# Mutating a minibinder against an LprI-like protein

Our target is the lysozyme inhibitor LprI-like N-terminal domain-containing protein from Enterobacterales.

Target sequence: MKTITLFLAVWLILTMKVYADDGCASQTSGSDILQCTLKAKQQAEASLNAAYSAAKKRVNNSSAADKNLAQNYLKTLLDSQRGWLKFRDGQCRLEAFLAEEGTNANNMLESKCVARMDNERVTQLAAMPYQ

Starting binder: MKELSDEELEKEFEKFKKEVKEAEGSDDEPVIGEFHASSFVFDLAKKAKFLNVKVSDEQMENLKKKFMENGLDEDDAEWAIKQLKKYLNQ

The predicted pose of the binder on its target:
Amino acid sequence: MKTITLFLAVWLILTMKVYADDGCASQTSGSDILQCTLKAKQQAEASLNAAYSAAKKRVNNSSAADKNLAQNYLKTLLDSQRGWLKFRDGQCRLEAFLAEEGTNANNMLESKCVARMDNERVTQLAAMPYQ
Amino acid sequence: MKELSDEELEKEFEKFKKEVKEAEGSDDEPVIGEFHASSFVFDLAKKAKFLNVKVSDEQMENLKKKFMENGLDEDDAEWAIKQLKKYLNQ
């Protein structure tokens, strides 16, 4: 009985977090939904920038005894991040094709894709350089 | 094709700085990162295409300077302007 109760409590907590993360769908007007989506995108971009900066700092701190290794890692990280950004922009343009360019719907689709991909990349950056 | 007005570009850049500050929750002046700048030029290009206006070389050089004044080194600022040119040609 205690283990079943614990599973139900954990499951409810997890579903509540997922529901709260979908908060933009609960808005009552298209203008409010768009503003919510743009804010979520801006928050994801801030997280991405912070995660990249923190990863660079960890590389410098963890490689103090080998400056050449750190510099090669940082150069590769920059190249990787710029390549990833090119990939993200193409992917999010593809997802936005469901709506006509220049419309609010197109902008929302691109912005949701950017927020999603940024948050996924934050996780990858947070593991660097250790893995 | 008309140029994007300098007033509109300045308004968009100041709005961008405010949004970065608010999203980071900082009480300090925002530090614009390379990926903030990439998102800004992406959105700016979409606006320019929607309005059917161009962004002049002078405006791009001024924007590069604004990025550097707000925390980007020159290589990152040049890369962001390269992305803007790419998006405008699509």

Every structure and every verdict on binding here is a prediction, untested by experiment.

## Step 1: D75F

We began in helix 4 of the binder with D75F, and predicted binding was far weaker than for the starting design. Asp75 had formed a salt bridge with the target's Arg82. With phenylalanine there, the binder could not be placed with confidence. Trading a small acid for a bulky ring probably cost a useful charge pair, and we kept the starting design.

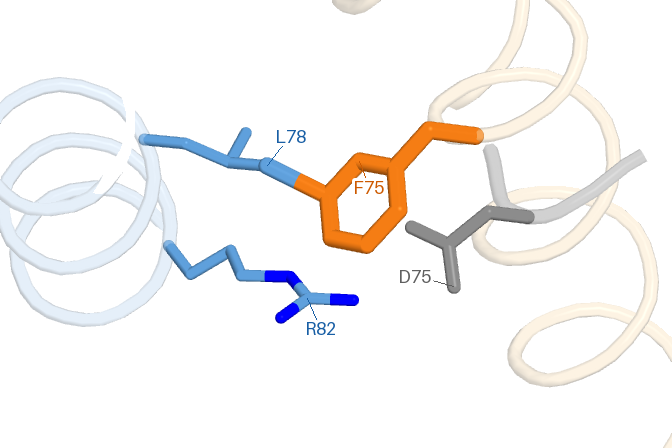
D75F beside the target's Leu78 and Arg82, with the old side chain in gray, the new one in orange and target residues in blue. These views use one predicted model apiece and draw its polar contacts as dashes; the text follows the consensus of the predictions, so the two can differ.

## Step 2: S39W

Next came S39W, in binder helix 2, which ranked far below the starting design. Ser39 had sat against the target's Glu45 and hydrogen-bonded to it. The variant gave no reliable complex to inspect, but a plausible reading is that tryptophan was too large for a spot where serine fitted closely. Ser39 stayed.

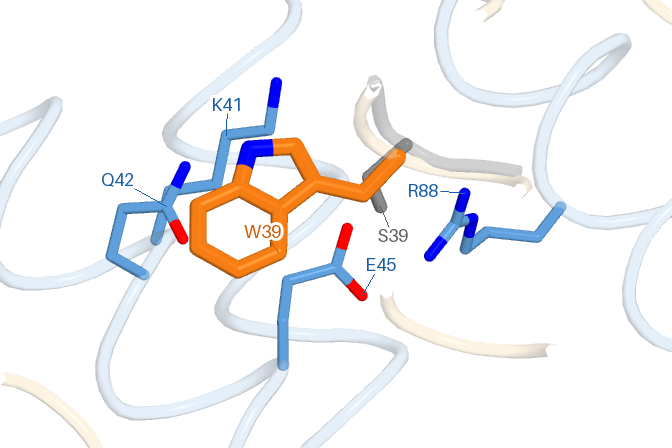
S39W laid onto the earlier design's pose, with the target's Lys41, Gln42, Glu45 and Arg88.

## Step 3: D75Y

Back at binder position 75, D75Y made predicted binding much weaker. Tyrosine has a hydroxyl that phenylalanine lacks, but it still offers no negative charge to the target's Arg82, and again no trustworthy pose emerged. Together, the two aromatic mutations suggested that this position needed aspartate's charge, its small size, or both.

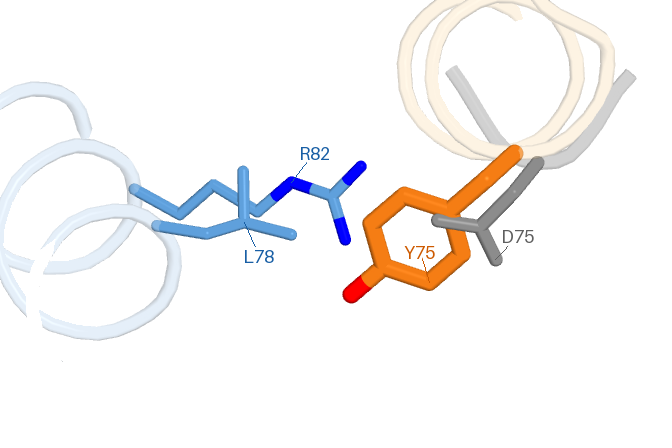
D75Y superimposed on the earlier design's pose, near the target's Leu78 and Arg82.

## Step 4: E34L

E34L, in helix 2, ranked higher than the starting design and became the best design so far. Glu34 had leaned on the target's Arg82 and formed a salt bridge with it, whereas leucine settled against the target's Tyr52 and Leu85, good partners for a hydrophobic side chain. Perhaps this salt bridge was dispensable because the binder's Asp75 and Asp76 already served Arg82.

Neighbouring contacts changed too. The binder's Ser38 and Phe42 now touched the target's Leu85 and Asp89, respectively. Binder Ser39 gained a hydrogen bond to target Arg88 but stopped packing against Glu45, and binder Gln90 lost its hydrogen bond to target Arg93.

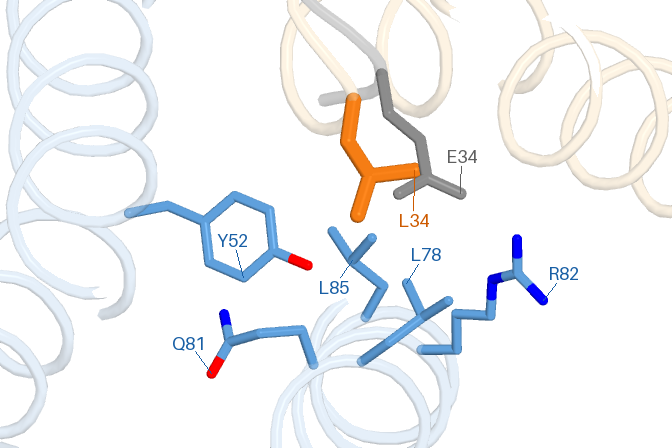
E34L among the target's Tyr52, Leu78, Gln81, Arg82 and Leu85.

## Step 5: A23L+K46R

On top of E34L came A23L+K46R, and the pair weakened predicted binding. In binder helix 1, Leu23 kept alanine's contact with the target's Gln42 and also reached Gln43. In helix 2, Arg46 kept lysine's hydrogen bond to the target's Asn107 and added one to Asn106, but lay against Glu110 without the former salt bridge.

Elsewhere, binder Gln90 regained its bond to Arg93, while binder Ser39 lost its bond to Arg88. The missing salt bridge may have mattered, though we cannot blame either mutation alone. Both were dropped.

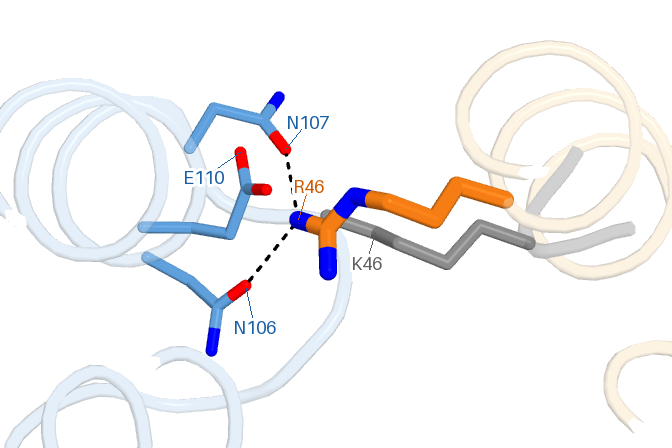
K46R with the target's Asn106, Asn107 and Glu110.

## Step 6: E24V

With E24V in helix 1, the design ranked lower than the best design so far and was set aside. Glutamate and valine alike only grazed the target's Ala46. The binder even picked up contacts elsewhere, from His36, Tyr87 and Gln90 to the target's Asn49, Asp89 and Arg93, respectively. The contacts therefore did not explain this result.

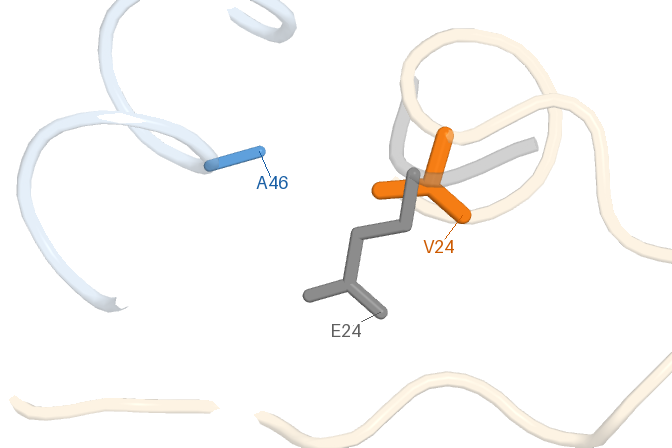
E24V next to the target's Ala46.

## Step 7: W79F

W79F put a smaller aromatic ring into helix 4, and predicted binding fell sharply. Trp79 had rested on the target's Arg82 and Leu85, where a broad indole can cover both an arginine and a hydrophobic neighbour. The variant's placement was too uncertain to read, so we can only infer that this version of the binder depended on that coverage. Trp79 remained.

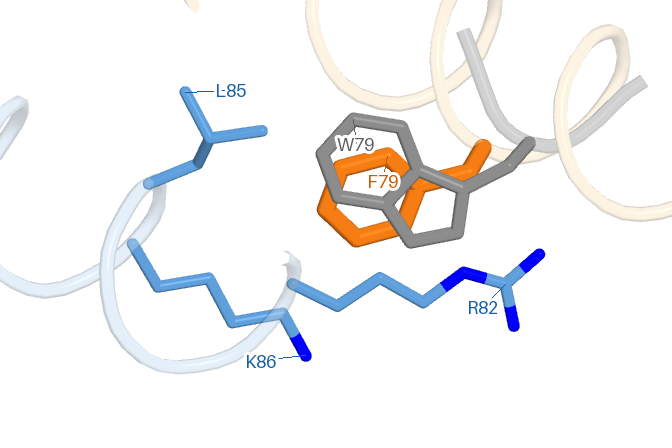
W79F with the target's Arg82, Leu85 and Lys86.

## Step 8: K86E

K86E reversed a charge in helix 4, and predicted binding became stronger. The binder's Lys86 had been close to a target lysine that happens to share its number, Lys86. Glutamate turned that meeting of positive charges into a salt bridge, and exchanging repulsion for attraction probably explains the gain. The best design so far now carried E34L+K86E.

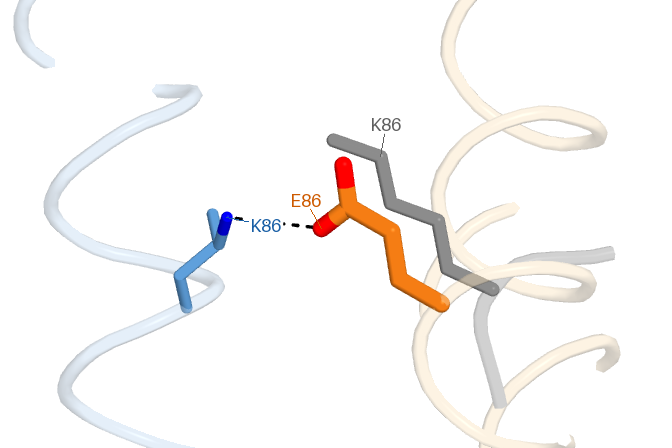
The binder's K86E opposite the target's Lys86.

## Step 9: W79F

W79F returned, now with K86E in place, and ranked far lower than the best design so far. This time there was a pose to examine: Phe79 still met the target's Arg82 but no longer reached Leu85. The binder's His36 and the backbone of Phe35 gained hydrogen bonds to target Asn49, and binder Asp43 was no longer close to the like-charged target Glu110. In this background, those changes apparently could not make up for the smaller ring.

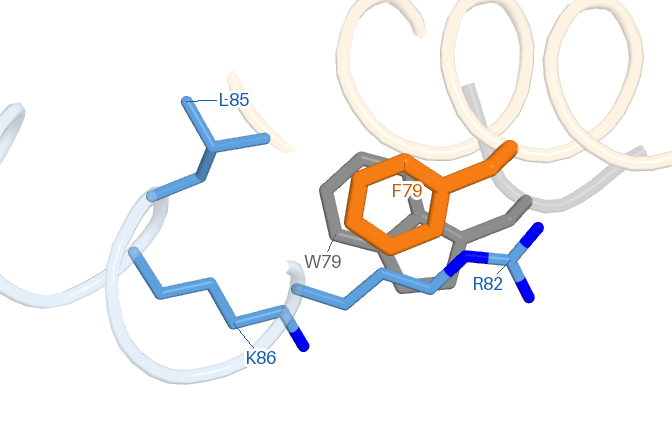
W79F in the design carrying K86E, beside the target's Arg82, Leu85 and Lys86.

## Step 10: W79Y

What about tyrosine at the same position? W79Y also left predicted binding far weaker. Tyr79 lay against the target's Arg82 and hydrogen-bonded to its backbone, and the same bonds to target Asn49 appeared as in the previous step. Yet tyrosine, too, missed the target's Leu85. At this stage tryptophan's reach seemed worth more than added hydrogen bonds, and it stayed.

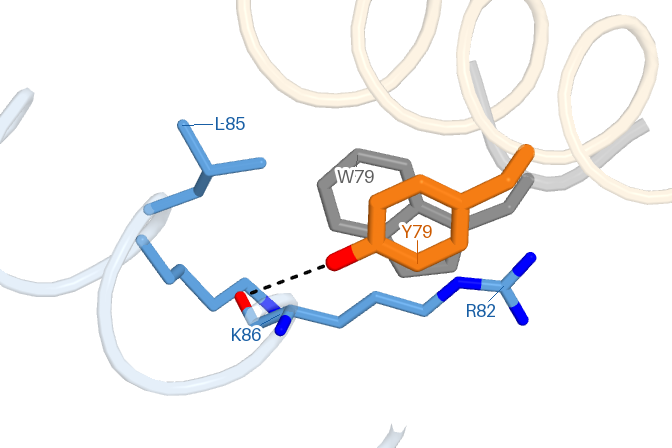
W79Y alongside the target's Arg82, Leu85 and Lys86.

## Step 11: D76Y

D76Y, also in helix 4, dropped the design a long way in rank. Asp76 had made a salt bridge with the target's Arg82, while tyrosine packed against the target's Leu78 instead. Binder His36 again gained a hydrogen bond to Asn49. The new packing looked like a poor exchange for the charge pair, and Asp76 was retained.

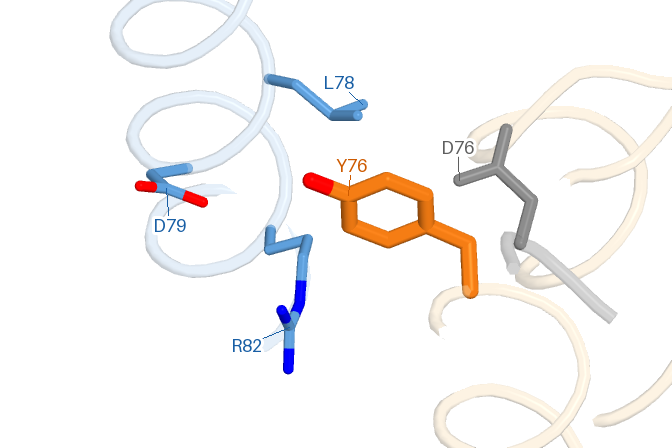
D76Y with the target's Leu78, Asp79 and Arg82.

## Step 12: E19D+H36F

E19D+H36F changed helices 1 and 2 together, and it strengthened predicted binding. The shorter Asp19 kept glutamate's contact with the target's Gln42 and added a hydrogen bond to it. His36 had touched the target's Asn49, whereas Phe36 lay across Glu45 and Ala46, whose aliphatic parts can support a nonpolar ring. Either mutation, or both, could have been responsible. Both joined the best design so far.

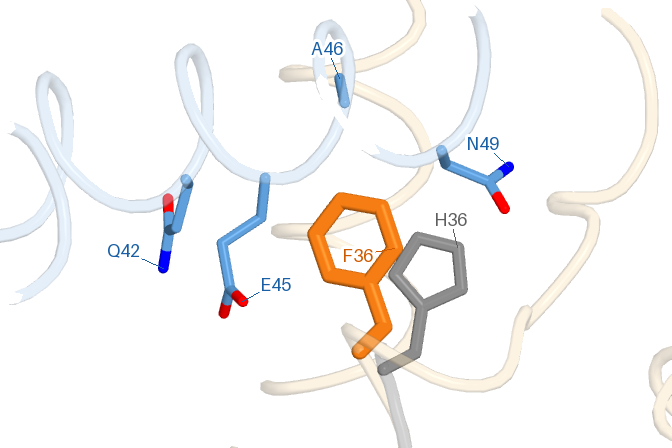
H36F with the target's Gln42, Glu45, Ala46 and Asn49.

## Step 13: F35Q

F35Q replaced an aromatic residue in helix 2 with a polar one, and the design ranked higher. Phe35 had contacted the target's Leu48, Asn49, Tyr52, Gln81 and Leu85. Glutamine kept only Leu48, Tyr52 and Leu85. Meanwhile, binder Lys46 gained a hydrogen bond to target Asn106, and binder Trp79 extended its packing to target Lys86.

A slimmer side chain may have let the helices seat differently, although the local contacts alone did not explain the gain. We carried F35Q forward.

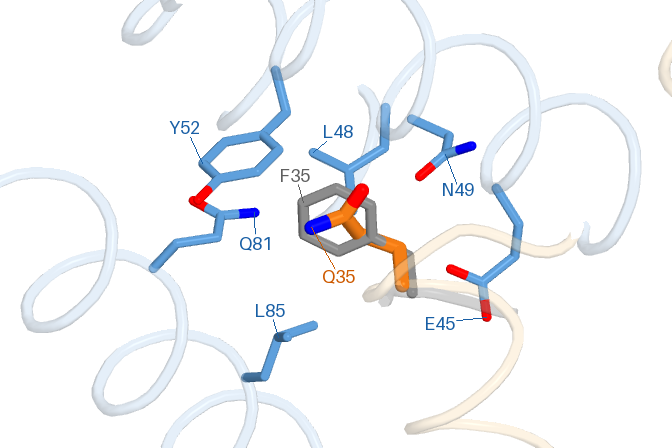
F35Q surrounded by the target's Glu45, Leu48, Asn49, Tyr52, Gln81 and Leu85.

## Step 14: Q35M+S38K

With Q35M+S38K, both in helix 2, predicted binding was essentially unchanged. Met35 recovered the contacts with the target's Asn49 and Gln81, and its backbone hydrogen-bonded to Asn49. Lys38 kept serine's contact with target Leu85 and formed a salt bridge with Asp89.

Against that, the binder's Lys46, Phe50 and Gln83 lost their respective links to the target's Asn106, Gly102 and Lys86. Gains and losses may have cancelled, and neither mutation was kept.

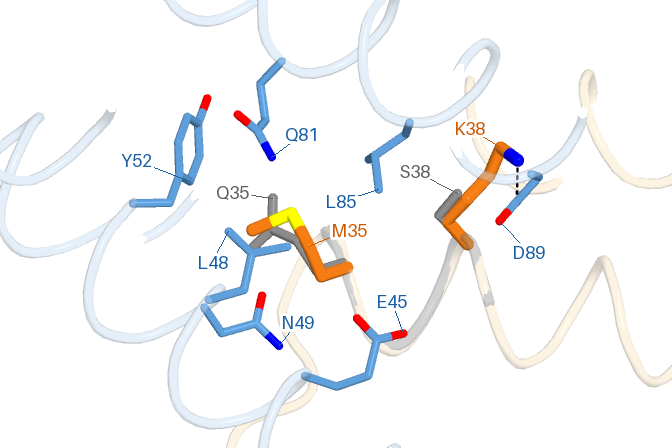
Q35M+S38K with the target's Glu45, Leu48, Asn49, Tyr52, Gln81, Leu85 and Asp89.

## Step 15: F50Q

F50Q, further along helix 2, ranked about level with the best design so far. Phe50 had rested on Gly102 in a target loop, which glutamine only brushed, and binder Lys46 lost its hydrogen bond to target Asn106. Those contacts seemed to contribute little, but with nothing gained, Phe50 stayed.

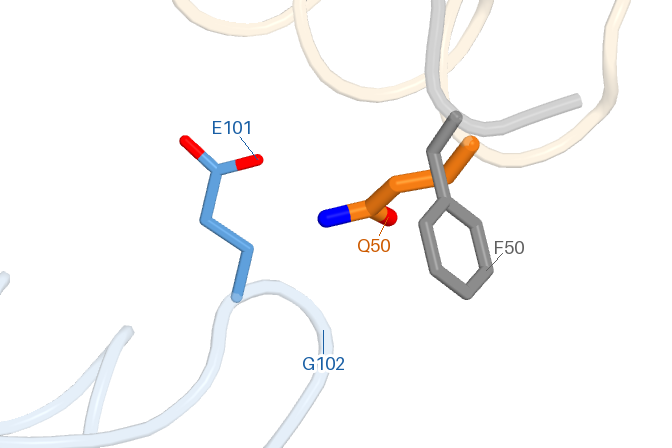
F50Q near the target's Glu101 and Gly102.

## Step 16: W79F

W79F was then made in the design that had acquired E19D, H36F and F35Q, and predicted binding held about steady. Phe79 touched the target's Arg82 and Lys86 but again missed Leu85, and binder Ser39 lost its hydrogen bond to target Arg88.

Notice that the same mutation had been very costly earlier. Perhaps the intervening mutations made the interface less dependent on tryptophan, or the contact with target Lys86 compensated. Trp79 was kept.

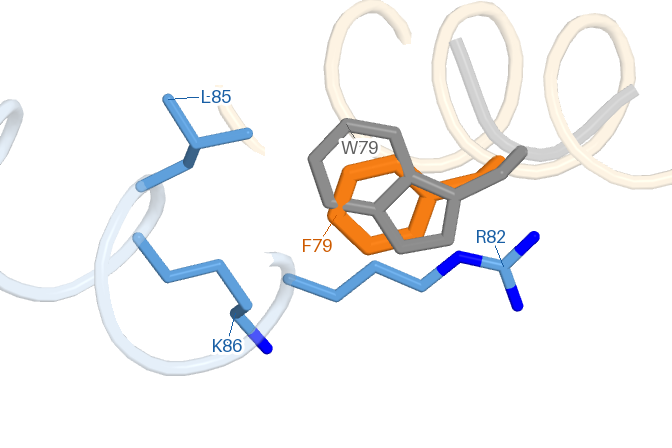
W79F in the design carrying F35Q, with the target's Arg82, Leu85 and Lys86.

## E19D+E34L+F35Q+H36F+K86E: what the target wants

The best design overall came from step 13. It carried E19D+E34L+F35Q+H36F+K86E, ranked far higher than the start and had a confidently predicted interface.

Final binder: MKELSDEELEKEFEKFKKDVKEAEGSDDEPVIGLQFASSFVFDLAKKAKFLNVKVSDEQMENLKKKFMENGLDEDDAEWAIKQLKEYLNQ

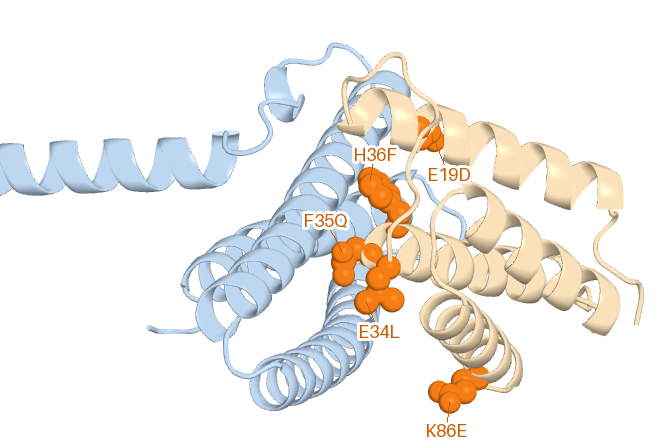
The whole final complex, with the target in pale blue, the binder in pale orange and the side chains that differ from the start as orange spheres.

So what did the predictions favor? Binder helices 2 and 4 carried most of the interface. In helix 2, they favored a hydrophobic leucine at 34 against the target's Tyr52 and Leu85, glutamine over phenylalanine at 35, and a small hydrogen-bonding serine at 39 facing the target's Glu45 and Arg88. Binder Lys46 paired with target Glu110, though it was never mutated alone. Phe36 was favored together with Asp19 in helix 1, so their separate worth remained unknown.

In helix 4, the predictions favored acids facing the target's positive charges: Asp75 and Asp76 at Arg82, and Glu86 at Lys86. Tryptophan was the dependable choice at 79, spanning the target's Arg82, Leu85 and Lys86, while phenylalanine was tolerated only in the most improved background.

The predictions argued against aromatic rings at binder positions 75 and 76, a bulky residue at 39, and a positive charge at 86. They also gave little reason to chase extra contacts for their own sake, since several variants gained new ones and ranked no higher.